Substitutions in a nanobody against Immunity protein 22

The target was Immunity protein 22 from Bacillota.

Target sequence: MKTYYVWIGTFEECDFEEYWDNETYENETELWKKGQRAKPGEDLKCGFCKEMGLEEFDKKDFWFSVRTSLCNTRELAKDYIADLDEFERKCKEKGILEGNVIWGVSVDDFPDLEPEACGSMAYVGEVEC

Starting nanobody, numbered sequentially along the chain: ELQLVESGGGLVQAGGSLTVSCAASGFEEVILRMGWSRQAPGKERELVAGIRYNGRANYADTVKGRFTISRDNAKNTLYLQMNSLKPEDTAMYYCARDDPYGGGPGNEPYWGQGTQVTVSG

Predicted starting complex, target first:
């Protein structure tokens, strides 16, 4: 089991792809390092990297689920979170009732992340998965 | 239960056209990325085309300009229009939920059983 920073949000489905997928920025960065392209601007970063001040993160360091409709927090978390009762309690304490996206980022790989800096999703807490 | 069901395969003459389809059912999650792979006898499986939820597509060089991938998000259905078919396109064609992130449950790769396309001539 690993511990993750966990957020819940509500997105139009295609909007979430642009929020997490940093591939374009990272590819242009590699071409710039090779002398083949100009340095990419910050506007090419995915939404998460912009909000958190990151250049990149490894795909192995996170997980997510996007549901076809809004779900309560327990339903959204059911396949990802070890203790659903505790998770639901944390959500209720913060007034987080529903969403269609749940997102986890590895605490061990990002020990200095400031999860409350995320403006696009509600931060639940550090959670064992 | 989760299912990816391919259909539309068959025998076609070289130079002809064929559309294969994939119906996805039982998924509670949005399938952000889908794709087609193929495997000919004695060959490794190769990526043919991929498509994102927003419609952005990519193609293997061997099919670029001849094949078109598309999806109907409301029907959760994936299509591959294959034109100018060659005998070299003969293969079992597999629909896949392409999940490039080996994370927790619900993000695992998932494949259908395939549909056979045979190009004669």
């Amino acid at each position: 089991m690993k511990t993750y920073y966990v957020w819940i949000g509500t997105f139009e489905e295609c909007d979430f792809e642009e929020y997490w997928d940093n591939e374009t920025y990272e590819n242009e960065t590699e071409l710039w390092k090779k002398g083949q392209r100009a340095k990419p601007g910050e506007d090419l970063k995915c939404g998460f990297c912009k909000e958190m001040g990151l250049e990149e993160f490894d795909k192995k360091d996170f997980w997510f689920s996007v549901r076809t409709s809004l779900c309560n927090t327990r339903e959204l978390a059911k396949d990802y979170i070890a203790d659903l009762d505790e998770f639901e309690r944390k959500c209720k304490e913060k007034g987080i009732l529903e969403g269609n996206v749940i997102w986890g980022v590895s605490v061990d790989d990002f020990p200095d992340l400031e999860p409350e800096a995320c403006g696009s999703m509600a931060y639940v807490g550090e959670v064992e998965c | 239960e989760l299912q990816l069901v391919e259909s539309g395969g068959g025998l076609v003459q070289a130079g002809g056209s064929l559309t294969v389809s994939c119906a996805a059912s039982g998924f509670e999650e949005v399938i952000l990325r889908m794709g087609w792979s193929r495997q000919a006898p004695g060959k490794e499986r190769e990526l043919v085309a991929g498509i994102r939820y927003n419609g952005r597509a990519n193609y293997a060089d061997t099919v670029k300009g001849r094949f078109t991938i598309s999806r109907d998000n409301a029907k959760n259905t994936l299509y591959l229009q294959m034109n100018s078919l060659k005998p070299e396109d003969t293969a079992m064609y597999y629909c896949a939920r392409d999940d490039p992130y080996g994370g927790g449950p619900g993000n695992e790769p998932y494949w259908g059983q395939g549909t056979q396309v045979t190009v004669s001539g």

All structures and binding effects described here were predicted by computation, not measured.

1. Tyr101Trp/Pro105Leu changed the binder's CDR3. Tyr101 had packed against the target's Trp20, Lys59, Phe62 and Phe64, while Pro105 touched target Asp79 and had a backbone hydrogen bond with Tyr80. Computed binding stayed about level, and the starting design was kept. Both new residues only grazed the target, although binder Pro100 gained contact with target Phe64, perhaps offsetting the loss.

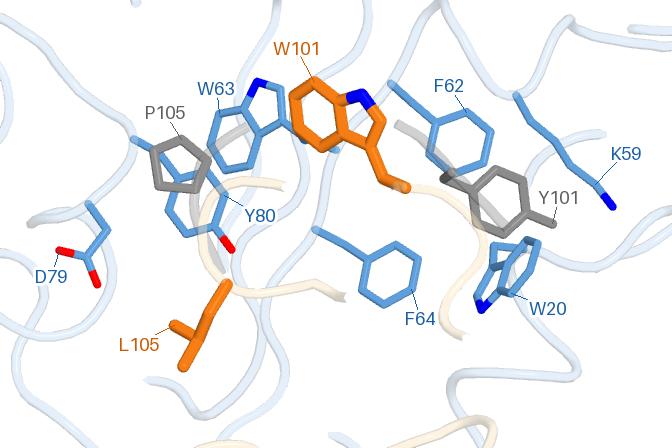
Tyr101Trp/Pro105Leu, with old side chains in gray, new ones in orange and target residues, including Trp20, Phe64 and Tyr80, in blue. The close-ups each come from a single predicted structure, whose polar contacts are dashed; only those that persist from model to model count as bonds in the text.

2. Glu28Gln neutralized a CDR1 residue that formed salt bridges with target Arg67 and Lys78 but also lay near the acidic Glu75. Predicted binding hardly changed, and Glu28 stayed. Gln28 made a main-chain hydrogen bond with target Thr68, which, together with relief of repulsion, may have balanced the lost salt bridges.

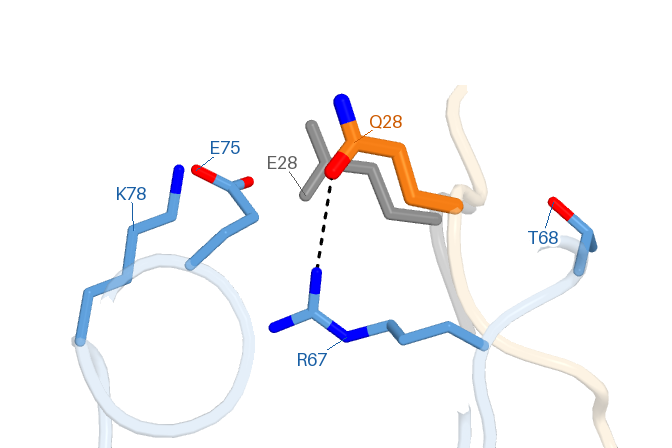
Glu28Gln beside target Arg67, Thr68, Glu75 and Lys78.

3. Arg52Pro/Tyr53Phe altered CDR2, where Arg52 paired with target Glu17, Asp21 and Glu23, and Tyr53 rested on Glu13 and Cys14. The variant was predicted to impair binding and was dropped. It could not be placed reliably on the target. Proline removes the positive charge and restricts the backbone, both plausible costs, but neither substitution was tested alone.

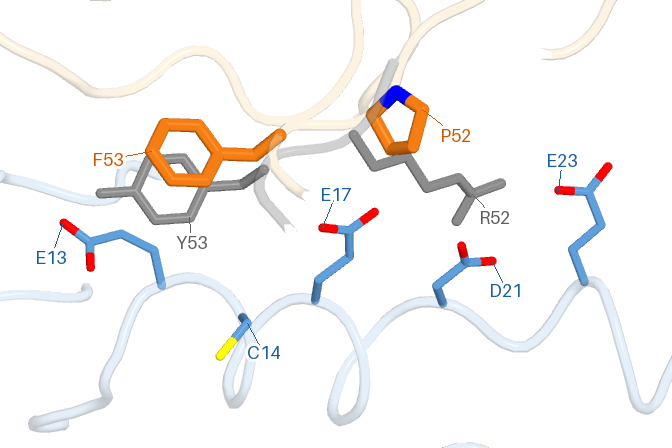
Arg52Pro/Tyr53Phe with target Glu13, Cys14, Glu17, Asp21 and Glu23.

4. Tyr53Gly removed the ring that lay against target Glu13 and Cys14. Computed binding went down relative to the starting design, so tyrosine was retained. No dependable binding geometry emerged. Glycine probably left that surface uncovered and may also have loosened the loop.

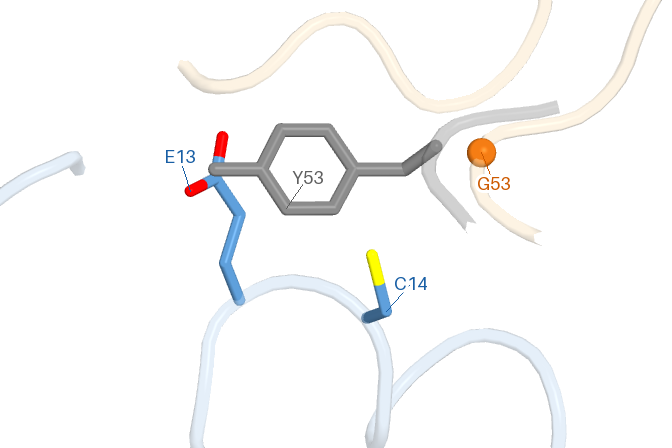
Tyr53Gly next to target Glu13 and Cys14.

5. Arg33Asp/Tyr53Arg spanned CDR1 and CDR2. Arg33 had formed salt bridges with target Glu17 and Asp21 and leaned on Trp20, while Tyr53 covered target Glu13 and Cys14. Predicted binding went down, and the pair was discarded. The modelled complex was too uncertain to show new contacts. An aspartate facing acidic residues would be expected to repel them, although this variant could not separate the two effects.

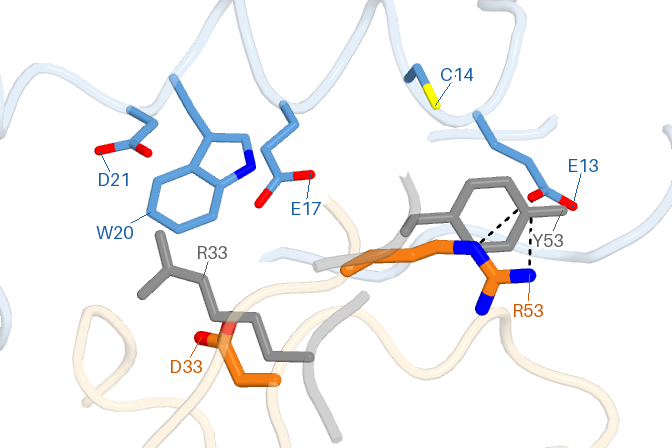
Arg33Asp/Tyr53Arg with target Glu13, Cys14, Glu17, Trp20 and Asp21.

6. Asn107Ser shortened a CDR3 side chain that hydrogen-bonded to the backbone of target Phe64. Computed binding was much the same, and the starting design remained the best design so far. Ser107 found no lasting partner, while binder Leu32 and Pro105 gained contacts with target Phe16 and Tyr4, respectively. The hydrogen bond therefore seemed dispensable.

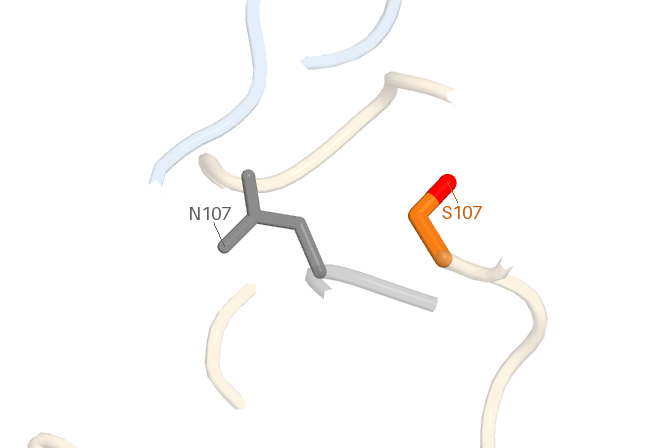
Asn107Ser, with the old binder overlaid on the new pose and no target residue near enough to draw.

7. Leu32Val changed a CDR1 residue that sat against target Phe64. The substitution was predicted to impair binding and was not kept. Val32 touched target Trp20 and Phe64, but several contacts elsewhere disappeared, including the salt bridge from binder Arg33 to target Glu17. The shorter, β-branched side chain may have filled this aromatic patch less well.

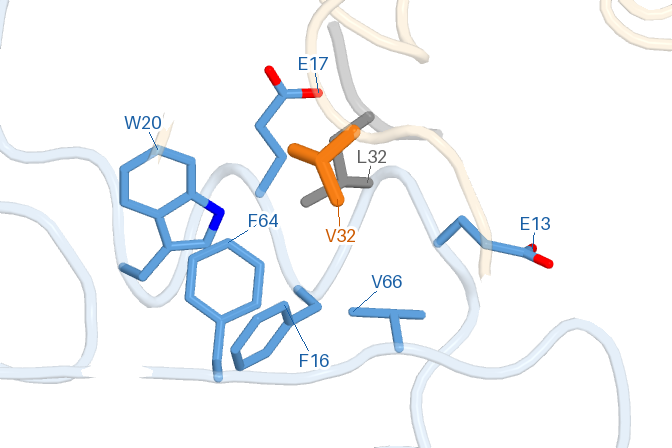
Leu32Val among target residues including Phe16, Trp20, Phe64 and Val66.

8. Gly103Ala added a methyl group to a CDR3 residue that only brushed target Phe62. It made little difference to predicted binding, and glycine stayed. Ala103 had no persistent contact with the target, suggesting that this position contributed little directly.

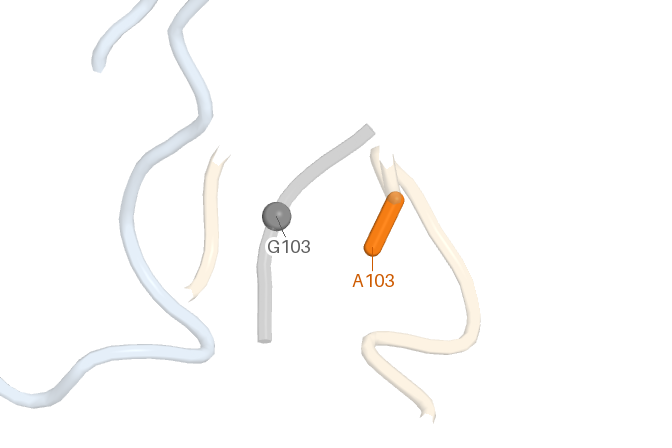
Gly103Ala, with the old binder superimposed on the new pose and no target residue within drawing range.

9. Leu32Phe placed an aromatic ring where leucine had met target Phe64. Computed binding went up, and this became the best design so far. Phe32 reached target Phe16, Glu17, Trp20, Phe64 and Val66. Binder Tyr53 and Asn54 gained backbone hydrogen bonds with target Glu17, although Arg33 lost its salt bridge to that residue. Since the valine variant had lost the same bridge, the likelier distinction was size: predicted binding rose from valine through leucine to phenylalanine, as expected for a largely hydrophobic patch with room to spare.

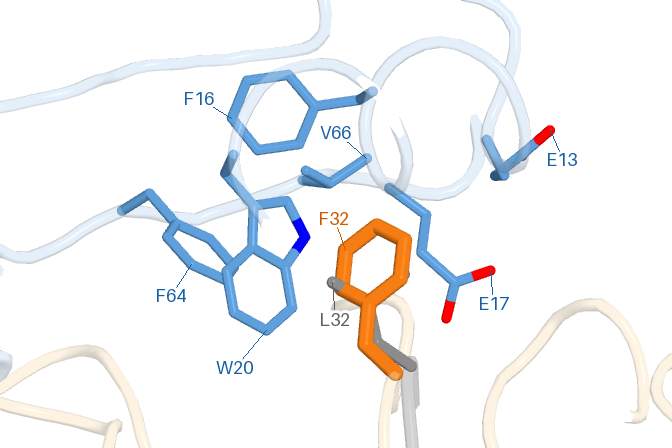
Leu32Phe among target residues including Phe16, Glu17, Trp20, Phe64 and Val66.

10. Tyr53Arg, made on the Phe32 design, replaced a residue that packed against target Glu13 and Cys14 and had a backbone hydrogen bond with Glu17. Predicted binding held about steady, so Tyr53 remained. Arg53 formed a salt bridge with target Glu13. Charge pairing could apparently stand in for ring packing, whereas glycine had offered neither. This also pointed to Arg33Asp as the likelier liability in variant 5, though the backgrounds differed.

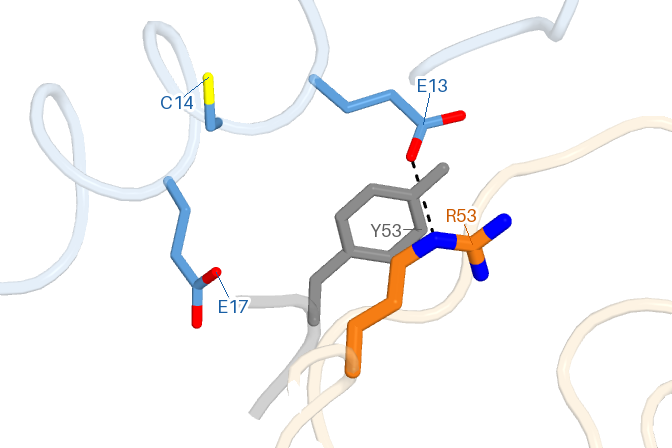
Tyr53Arg beside target Glu13, Cys14 and Glu17.

11. Tyr101Ser removed a CDR3 ring that, in the Phe32 design, contacted target Trp20, Lys59 and Phe62 and hydrogen-bonded to Glu26. The substitution was predicted to improve binding and was carried forward with Phe32. Ser101 lay against target Phe64, and binder Asp98 gained a backbone hydrogen bond with target Lys59. A small residue may have let the loop settle more favorably, consistent with the lack of gain from the earlier tryptophan-containing variant.

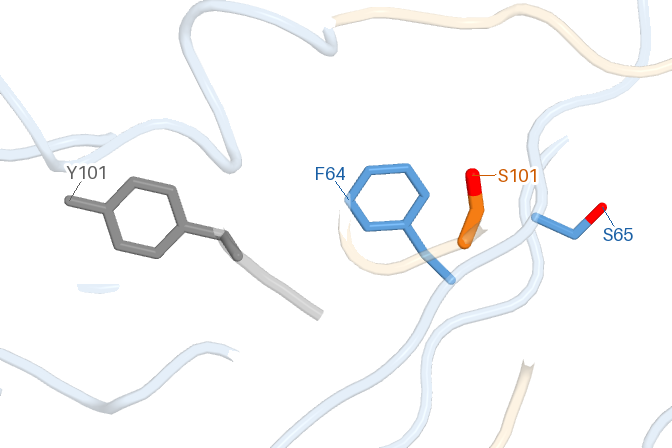
Tyr101Ser near target Phe64 and Ser65, with the old binder overlaid on the new pose.

12. Glu29Val replaced a CDR1 residue that hydrogen-bonded to target Ser65 and Tyr80. Computed binding went down sharply against the best design so far, and the variant was rejected. Its position on the target was unresolved. A branched, nonpolar side chain may have suited these polar neighbors poorly or disturbed the loop.

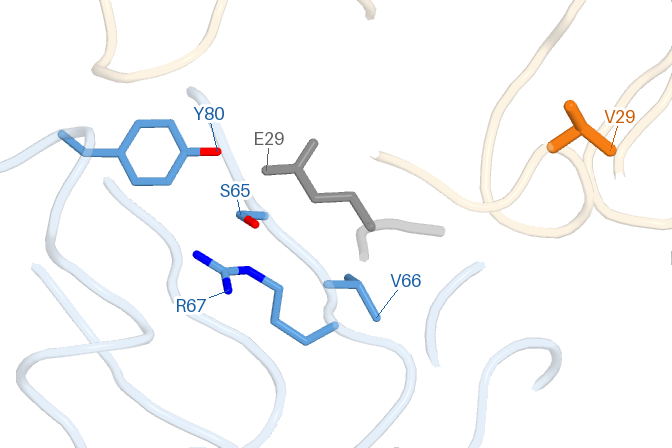
Glu29Val superimposed on the earlier design's pose, with target Ser65, Val66, Arg67 and Tyr80.

13. Asn54Lys changed a CDR2 residue that met target Glu17 through packing and a backbone hydrogen bond. Predicted binding was essentially unchanged, and Asn54 was kept. Lys54 preserved the hydrogen bond, touched target Cys14 and formed a salt bridge with Glu18. The added contacts did not explain the flat result, though exposed ion pairs often barely repay the cost of shedding water.

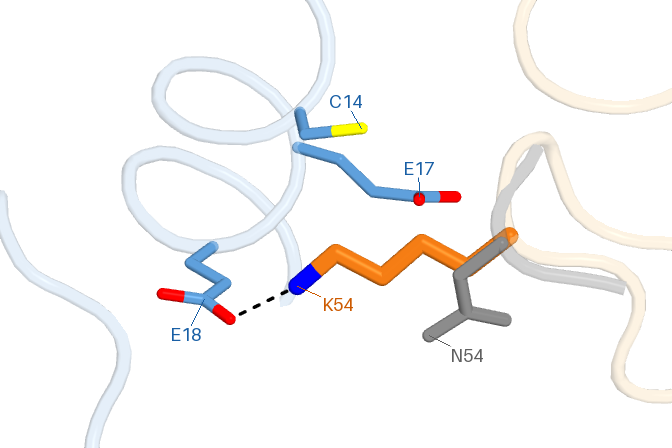
Asn54Lys beside target Cys14, Glu17 and Glu18.

14. Glu29Asp/Pro105Arg combined substitutions in CDR1 and CDR3. Glu29 had hydrogen-bonded to target Ser65 and Tyr80, and Pro105 by then rested on target Tyr4. Computed binding went up, and both substitutions were kept. Asp29 only skimmed target Ser65, Val66, Arg67 and Tyr80, and Arg105 scarcely reached Asp79. Elsewhere, binder Glu28 regained its salt bridge with target Lys78, though it also approached the acidic Asp79 and lost a main-chain bond to Thr68. Binder Asn107 came against target Lys59. The benefit may thus have been indirect, and it could not be assigned to either substitution.

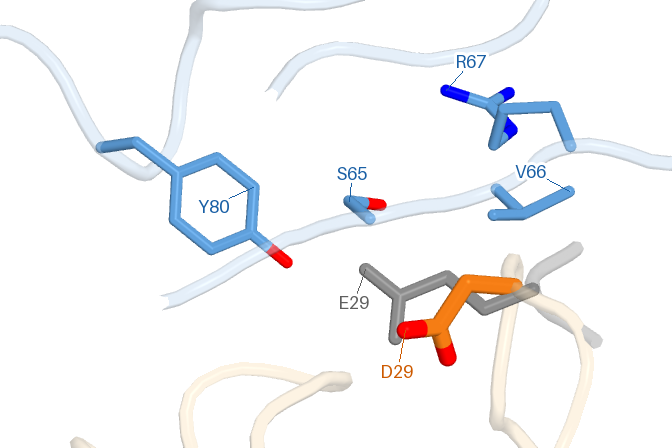
Glu29Asp with target Ser65, Val66, Arg67 and Tyr80.

15. Gly106Asn added a side chain where CDR3 lightly touched target Lys59 and Phe62. Computed binding stayed close to that of the best design so far, and glycine was retained. Asn106 made no consistent target contact, so its amide probably had little to contribute.

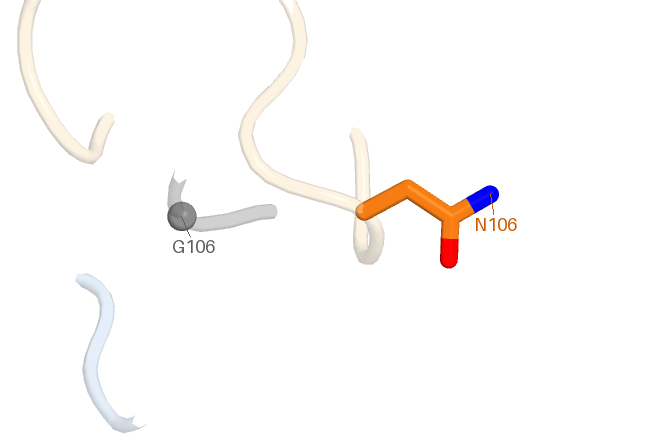
Gly106Asn, with the old binder overlaid on the new pose and no target residue close enough to show.

The best design overall carried Glu29Asp/Leu32Phe/Tyr101Ser/Pro105Arg. Its predicted binding was far better than that of the starting nanobody, and its interface was modelled with confidence.

Final sequence: ELQLVESGGGLVQAGGSLTVSCAASGFEDVIFRMGWSRQAPGKERELVAGIRYNGRANYADTVKGRFTISRDNAKNTLYLQMNSLKPEDTAMYYCARDDPSGGGRGNEPYWGQGTQVTVSG

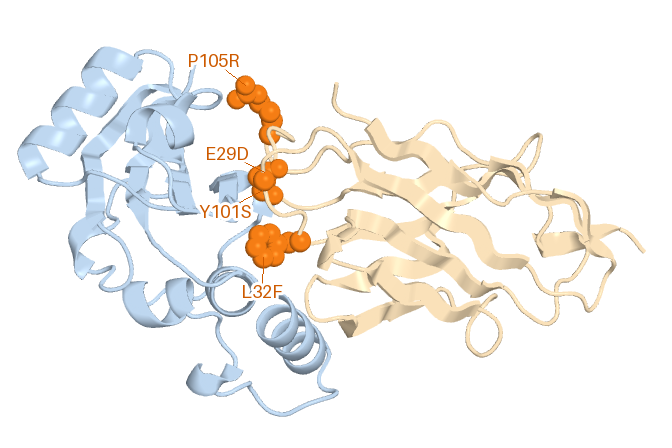
The final complex, with the target in pale blue, the binder in pale orange and the substituted side chains as orange spheres.

Against this target, the predictions favored a large aromatic residue at binder position 32, set into the patch formed by target Phe16, Trp20, Phe64 and Val66. Beside it, binder Val30 paired its backbone with target Val66, and binder Pro100 covered target Trp20, Lys59, Phe62 and Phe64. Complementary charges surrounded this core: binder Arg33 and Arg52 met target Asp21 and Glu23, binder Glu28 met target Arg67 and Lys78, and binder Asp98 met target Lys59. Position 28 also tolerated neutral glutamine.

The predictions further favored a substantial side chain, tyrosine or arginine, at binder position 53, a small serine at 101, and aspartate at 29 together with arginine at 105. They argued against valine at 29 or 32, glycine at 53, and the paired substitutions that removed Arg33 or Arg52. The changes tried at 54, 103, 106 and 107 brought no predicted gain, even where they added contacts.